A glycine lies in one strand of the target, a CheC-like protein domain-containing protein from unclassified Elusimicrobiota. With no side chain, it leaves open a stretch of backbone beside a helix, and the starting nanobody settles over it.

Target sequence: MNPNSNETLENLAVSSLAQCLLRISRVSPGTWRVLGVKVSAGTVTDAVKQHDFKNSAAAVYFNLPDASPLAAIMLFDPKDMVCISKCFTGHSFPRGPAITPADEVMLTELGNIVLNALMNGFLNALKKCVLPAVPQMVEGDMRRLTGELGKIVNPNQGFRIITAALALQCDDSVAMSEVMALLPEKIALELELLQPPA

Starting nanobody: QVQLQESGGGLVQPGGSLRLSCIASGRTFGVFTMGWFRQVPGKERTFVSGILVGYGYKYYVNSVKGRFTISRDRAKNTVYLQMNSLKPEDTAVYYCAAYDASTMKYYWGQGTQVTVSS

Predicted complex (target, then binder):
């Protein structure tokens, strides 16, 4: 394994996400940005526990079942729904603490844009044909989320995990989100081979 | 630990310009972005502009687009905010911020006052 190859995975994620968020920022009220990207290894549980579960989480996710099982996950804090709604739609509504059906639609649309941009960045670099995936959504604690994600990937499988921290701001409100690509090691190695040895 | 030192604040008339500087020192290897937030008394700190220091992507809140320009000097670990066409609404304490991707945490400077008044 070539340890310099984390730079390749990081570069692809930065390129796809930064451009996607710049486009969202031009057509929505919010300012959307990448704060940082890191590459790690672990299971789906290791990926989701990077989120602060003080208030549970809302997860928007999919896998690509026709290829090696790749997964993409976007995590939100339910307390941030007012800020996310302002940033994405320009509106916020009076609401209780729970994720509403309107919140689910909004988060699914946002995840569809962001997660497909991220995954297309990796798969287009491999020149693979990629069909758009439609995300699913779940809200809950870490046990609930890992249980649901265990239905789309083997919960004991190791992945190369690319994690991006995102920030969004509208007016005085700021929200954070984590976006993750879970790449099977074989796929991560294929991407790493696109860069010649130093 | 990352240490941030701002400079360049001051008093300026409406329509004037200022250039803020922020030098990062210490353990900066994990710093992925640097940028500027501002705070008006009694309100929360809000994002103004940021840059991915290794990649050069730049971000601005809508209220400063076309007036403010963020830039970096990678050799000096320094980020600049050129603030043109300043308005009284830009009056605030400006904080430099650095985001460390490995810890997923911000580091903050002590702030520099910008005052725009006639």

Both chains are numbered sequentially, without an antibody scheme. Every structure and binding outcome here is computed, and none has been measured.

The glycine is the target's Gly36. The nanobody's CDR1 and CDR3 meet over its strand, CDR2 lies along the helix running through target Glu10, Val14 and Leu22, and the framework reaches target Gln169 and Asp172.

Round 1 combines F32H and T33Y in CDR1 with Y55R in CDR2, and predicted binding is far weaker than for the start, with no reliable pose. The binder's Phe32 had bridged target Glu10 and Val14 on the helix and Gly36 and Val37 on the strand. Its Thr33 had hydrogen-bonded to the backbone of target Leu35, and its Tyr55 to target Glu10 and Asn11. Any of the changes could be responsible, and the start remains the working design.

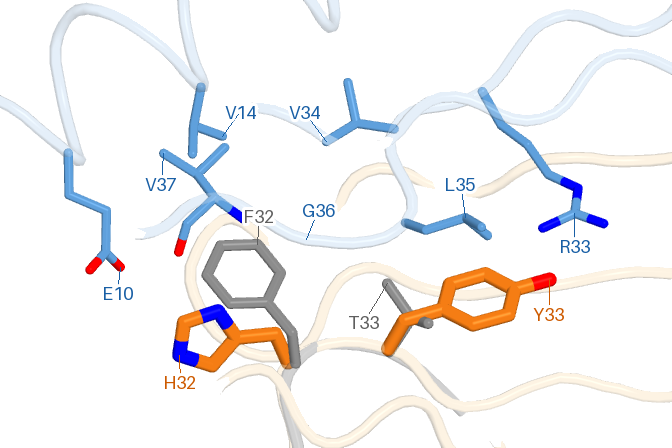
F32H and T33Y overlaid on the earlier pose near target Val14, Leu35 and Gly36, with old side chains gray, new ones orange and target residues blue. In every panel, a dashed line is a polar contact in that particular model; the discussion ignores those that don't recur across predictions.

Round 2 tries Y55W alone, and it ranks far lower, again without a dependable placement. Tryptophan keeps an aromatic face for target Val14, but it is bulkier and lacks a hydroxyl. Tyrosine's fit and hydrogen bonding at target Glu10 and Asn11 probably matter more than aromatic character alone.

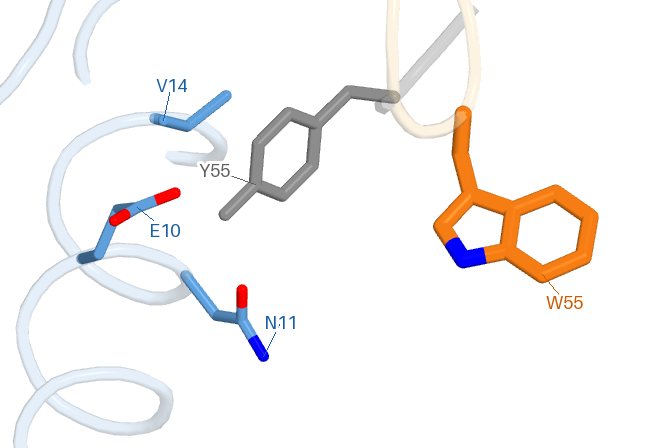
Y55W superimposed on the earlier pose, beside target Glu10, Asn11 and Val14.

Round 3 brings A101S, S102D and M104P into CDR3, and computed binding drops steeply. The binder's Ala101 had rested on target Gly36 and its Met104 on target Lys38, which Ser102 only grazed. No trustworthy complex emerges. Proline might distort the loop, or serine suit the strand less well, but the causes cannot be separated.

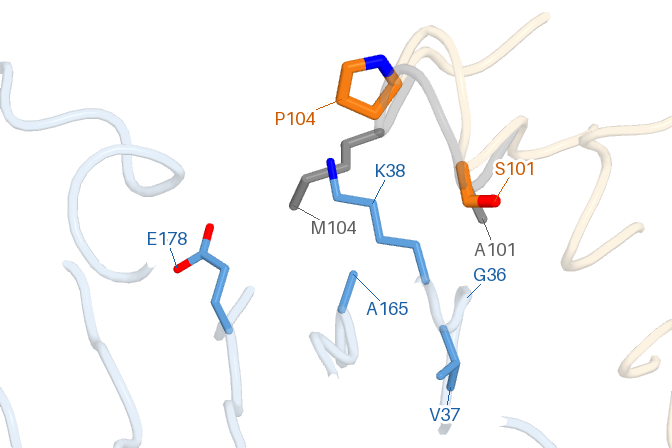
M104P and A101S laid onto the earlier pose, near target Gly36, Lys38 and Glu178.

Round 4 makes A101V, and predicted binding is stronger. Where alanine reached only target Gly36, valine also covers Val37 and Lys38, so its extra methyl groups appear to fill space along the strand. Elsewhere in the binder, Tyr59 gains a hydrogen bond to the backbone of target Val34, while Tyr99 slips off Gly36. This becomes the working design.

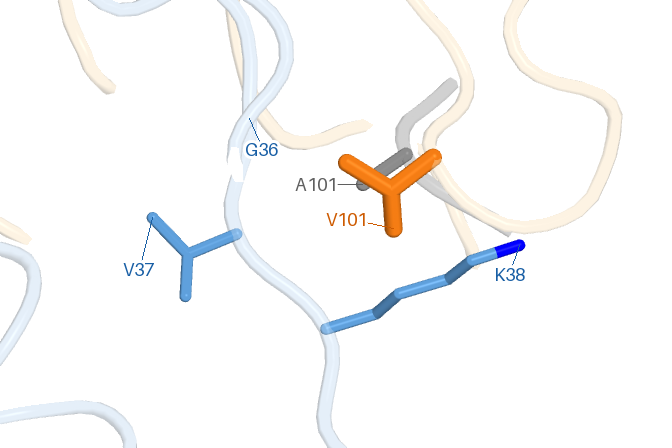
A101V beside target Gly36, Val37 and Lys38.

Round 5 joins Y57F and Y59L in CDR2 to S102R in CDR3, a set expected to hurt badly. The binder's Tyr57 had lain against target Val14 and Ala18, and Tyr59 against Leu22 and Arg33; Ser102 had no lasting partner. Leucine cannot supply Tyr59's hydrogen bond, but with the pose uncertain, that is only one possible cause.

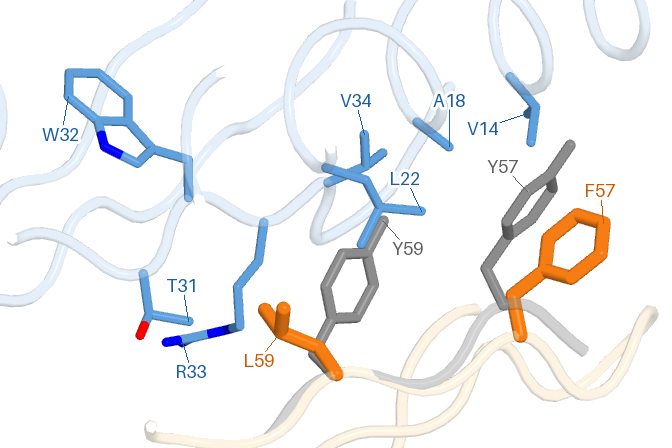
Y57F and Y59L overlaid on the earlier pose, with target Val14, Ala18, Leu22 and Arg33.

Round 6 takes F32I, Y57F and Y99M together and ranks far below the working design, with no convincing pose. The binder's Tyr99, in CDR3, had leaned on target Leu35 and Ala165. Two rings give way to aliphatic side chains and another loses its hydroxyl, so no single change can be blamed from this round.

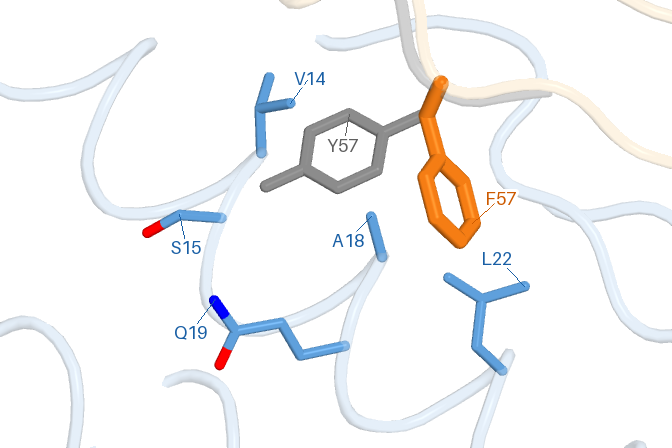
Y57F superimposed on the earlier pose, near target Val14, Ser15 and Ala18.

In round 7, with F32L, Y55M and Y59E, computed binding goes down sharply and the placement is again unreliable. These changes strip the binder of rings that had covered the target helix from Glu10 to Leu22. Glutamate might have paired with target Arg33, but nothing shows that it does.

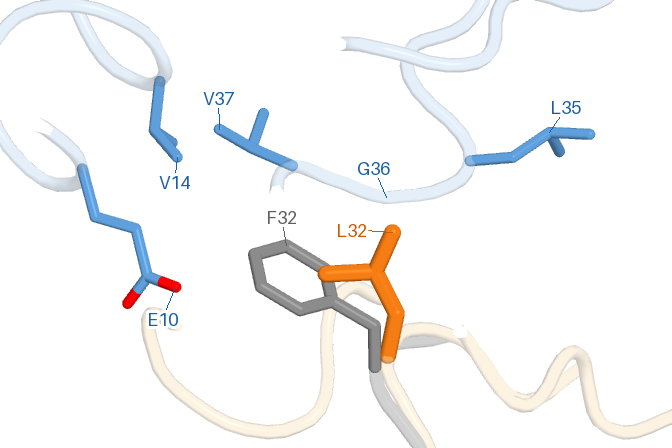
F32L laid onto the earlier pose, among target Glu10, Val14, Gly36 and Val37.

Round 8 introduces G54N, Y59Q and M104R, and computed binding goes up. The binder's position 54 makes no persistent contact before or after. Gln59 gives up tyrosine's contacts with target Leu22 and Val34, stays against Arg33, adds Thr31, and hydrogen-bonds to Ser25 and the backbone of Trp32.

In CDR3, Met104 had by now only brushed the target. Arg104 forms a salt bridge with target Glu178 and a hydrogen bond to the backbone of Gln50, although it sits near the like charge of Lys38. The binder's Tyr99 also returns to Gly36, while Thr33 loses its packing against Leu35. The new polar contacts plausibly explain the gain, but no change is isolated, and all three enter the working design.

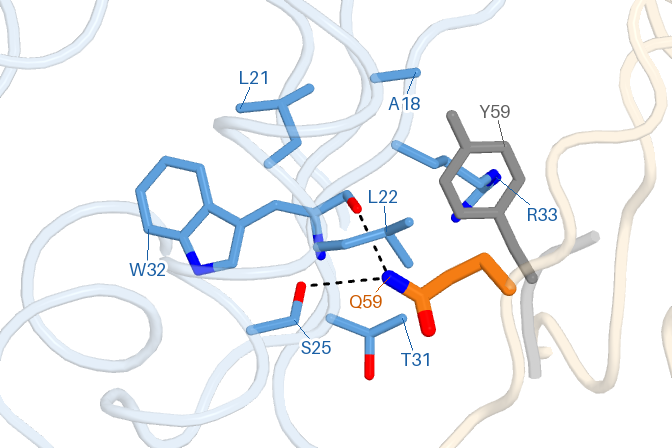
Y59Q with target Leu22, Ser25, Thr31, Trp32 and Arg33.

Round 9 tests F32L by itself, and predicted binding is much weaker, with no secure pose. Leucine is still hydrophobic, so that property is evidently insufficient. A flat ring probably lies over target Gly36 and reaches Val14 in a way a branched chain cannot.

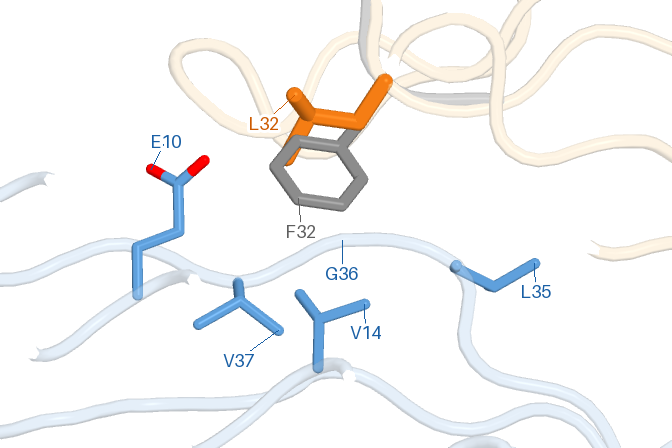
F32L overlaid on the earlier pose, near target Val14, Gly36 and Val37.

Round 10 makes K58T in CDR2, and the ranking is essentially unchanged. Lysine and threonine both merely skim target Leu22, so there seems little to gain or lose. The working design keeps Lys58.

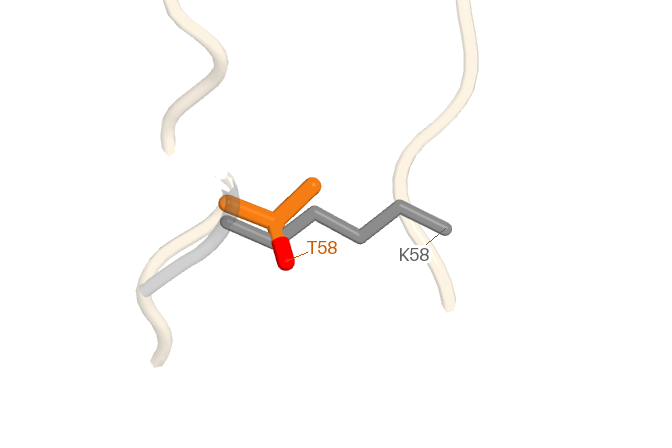
K58T, with no target residue near enough to be drawn.

Round 11 tries F32Y, which is expected to hurt greatly. Tyrosine only grazes target Leu35 and Gly36, losing phenylalanine's contacts with Glu10, Val14 and Val37. The binder's Tyr99 also leaves Gly36, though Thr33 settles back against Leu35. The space between helix and strand apparently has no comfortable place for an added hydroxyl.

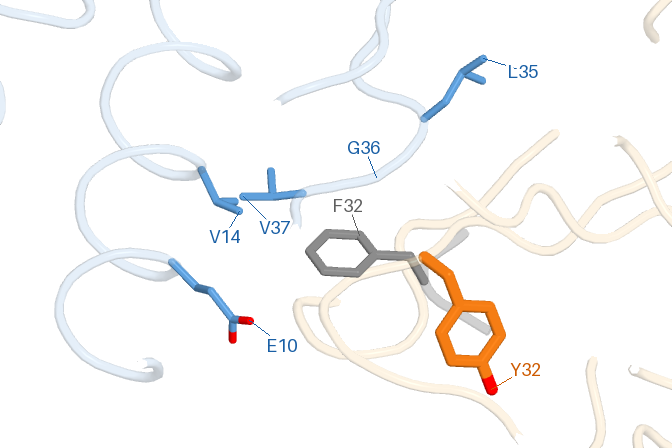
F32Y beside target Glu10, Val14, Leu35 and Gly36.

Round 12 isolates F32I, and it ranks far lower, without a credible pose. Isoleucine branches close to the backbone and, like leucine, probably cannot reproduce the ring's span from target Val14 to Val37. This change could by itself account for round 6.

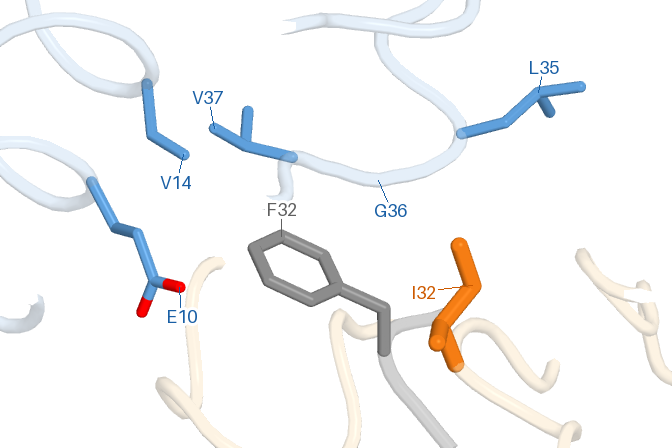
F32I among target Glu10, Val14, Gly36 and Val37.

Round 13 combines F32Y, T33F and Y55V, and computed binding falls a long way. The binder's Tyr32 holds target Gly36 and Val37 but misses the helix. Phe33 touches target Leu35 without threonine's hydrogen bond, and Val55 touches Asn11 and Val14 without tyrosine's. The binder's Leu52 and Gln59 gain contacts, but its framework loses those with target Gln169 and Asp172, and Tyr57 leaves Ser15, suggesting that the whole nanobody shifts.

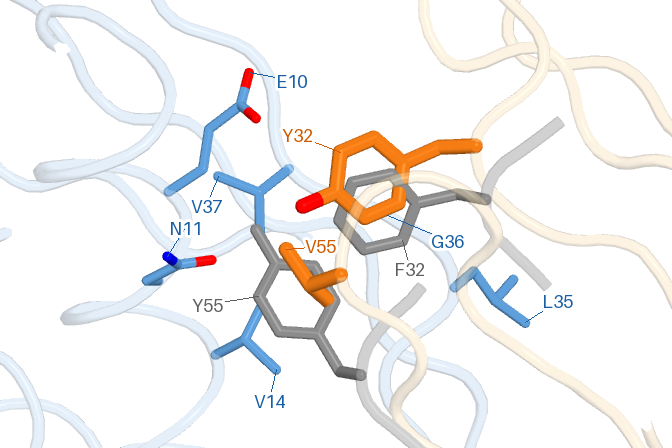
F32Y and Y55V with target Glu10, Asn11, Val14 and Gly36.

Round 14 takes T33F alone, and predicted binding is far weaker. The ring lies against target Arg33 and Leu35, but the hydrogen bond to the Leu35 backbone is gone. The binder's Tyr55 loses target Glu10 and its Tyr99 trades Gly36 for Met176, while Gln59 picks up Leu22. The added bulk seems to unsettle neighbouring contacts as well as removing a polar anchor.

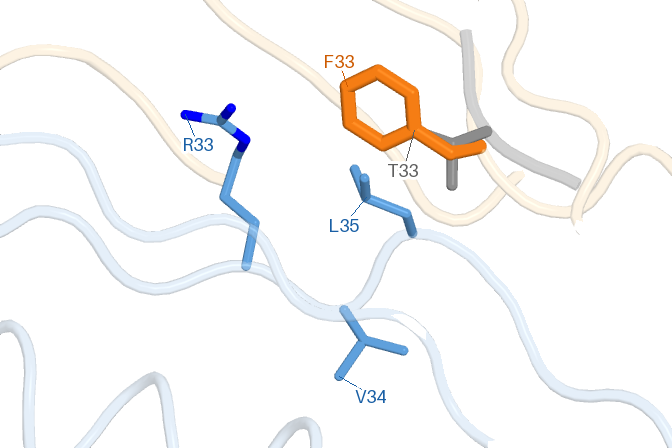
T33F beside target Arg33, Val34 and Leu35.

Round 15 makes Y106F in CDR3, and it ranks higher. The ring stays against target Leu35 and gives up its hydrogen bond to Arg33. The contacts alone do not explain the gain, though the hydroxyl may have cost more to desolvate than its bond repaid. The change is kept.

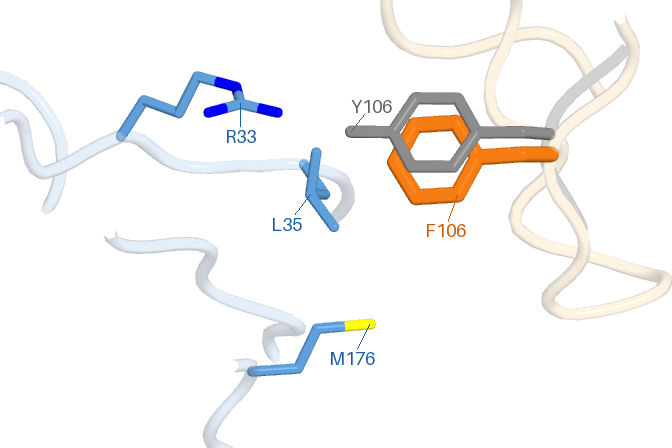
Y106F with target Arg33, Leu35 and Met176.

The best design overall carries G54N, Y59Q, A101V, M104R and Y106F. Its predicted binding is far stronger than the start's, and its interface is modelled with confidence.

Final nanobody: QVQLQESGGGLVQPGGSLRLSCIASGRTFGVFTMGWFRQVPGKERTFVSGILVNYGYKQYVNSVKGRFTISRDRAKNTVYLQMNSLKPEDTAVYYCAAYDVSTRKFYWGQGTQVTVSS

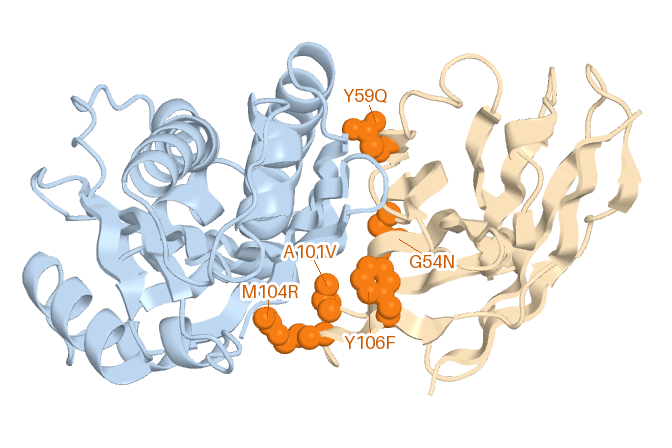
The whole final complex, with the target pale blue, the binder pale orange and side chains that differ from the start as orange spheres.

For this target, the predictions favor phenylalanine at binder position 32, spanning target Val14 and Gly36. They favor a small hydrogen-bonding threonine at 33 for the Leu35 backbone, and tyrosine at 55 for Glu10 and Asn11. Along the strand, they prefer valine at 101 over Gly36 and Val37, and phenylalanine at 106 against Leu35.

At the edges, the models favor binder Gln59 toward target Ser25 and Trp32, and Arg104 toward Glu178 and Gln50, though these succeeded only together, alongside Asn54. The binder's Tyr57 and Tyr99 cover helix and strand respectively, but neither was changed alone, and position 58 tolerates threonine. The changes to avoid, by these predictions, are leucine, isoleucine or tyrosine at 32, a bulky ring at 33, and tryptophan at 55.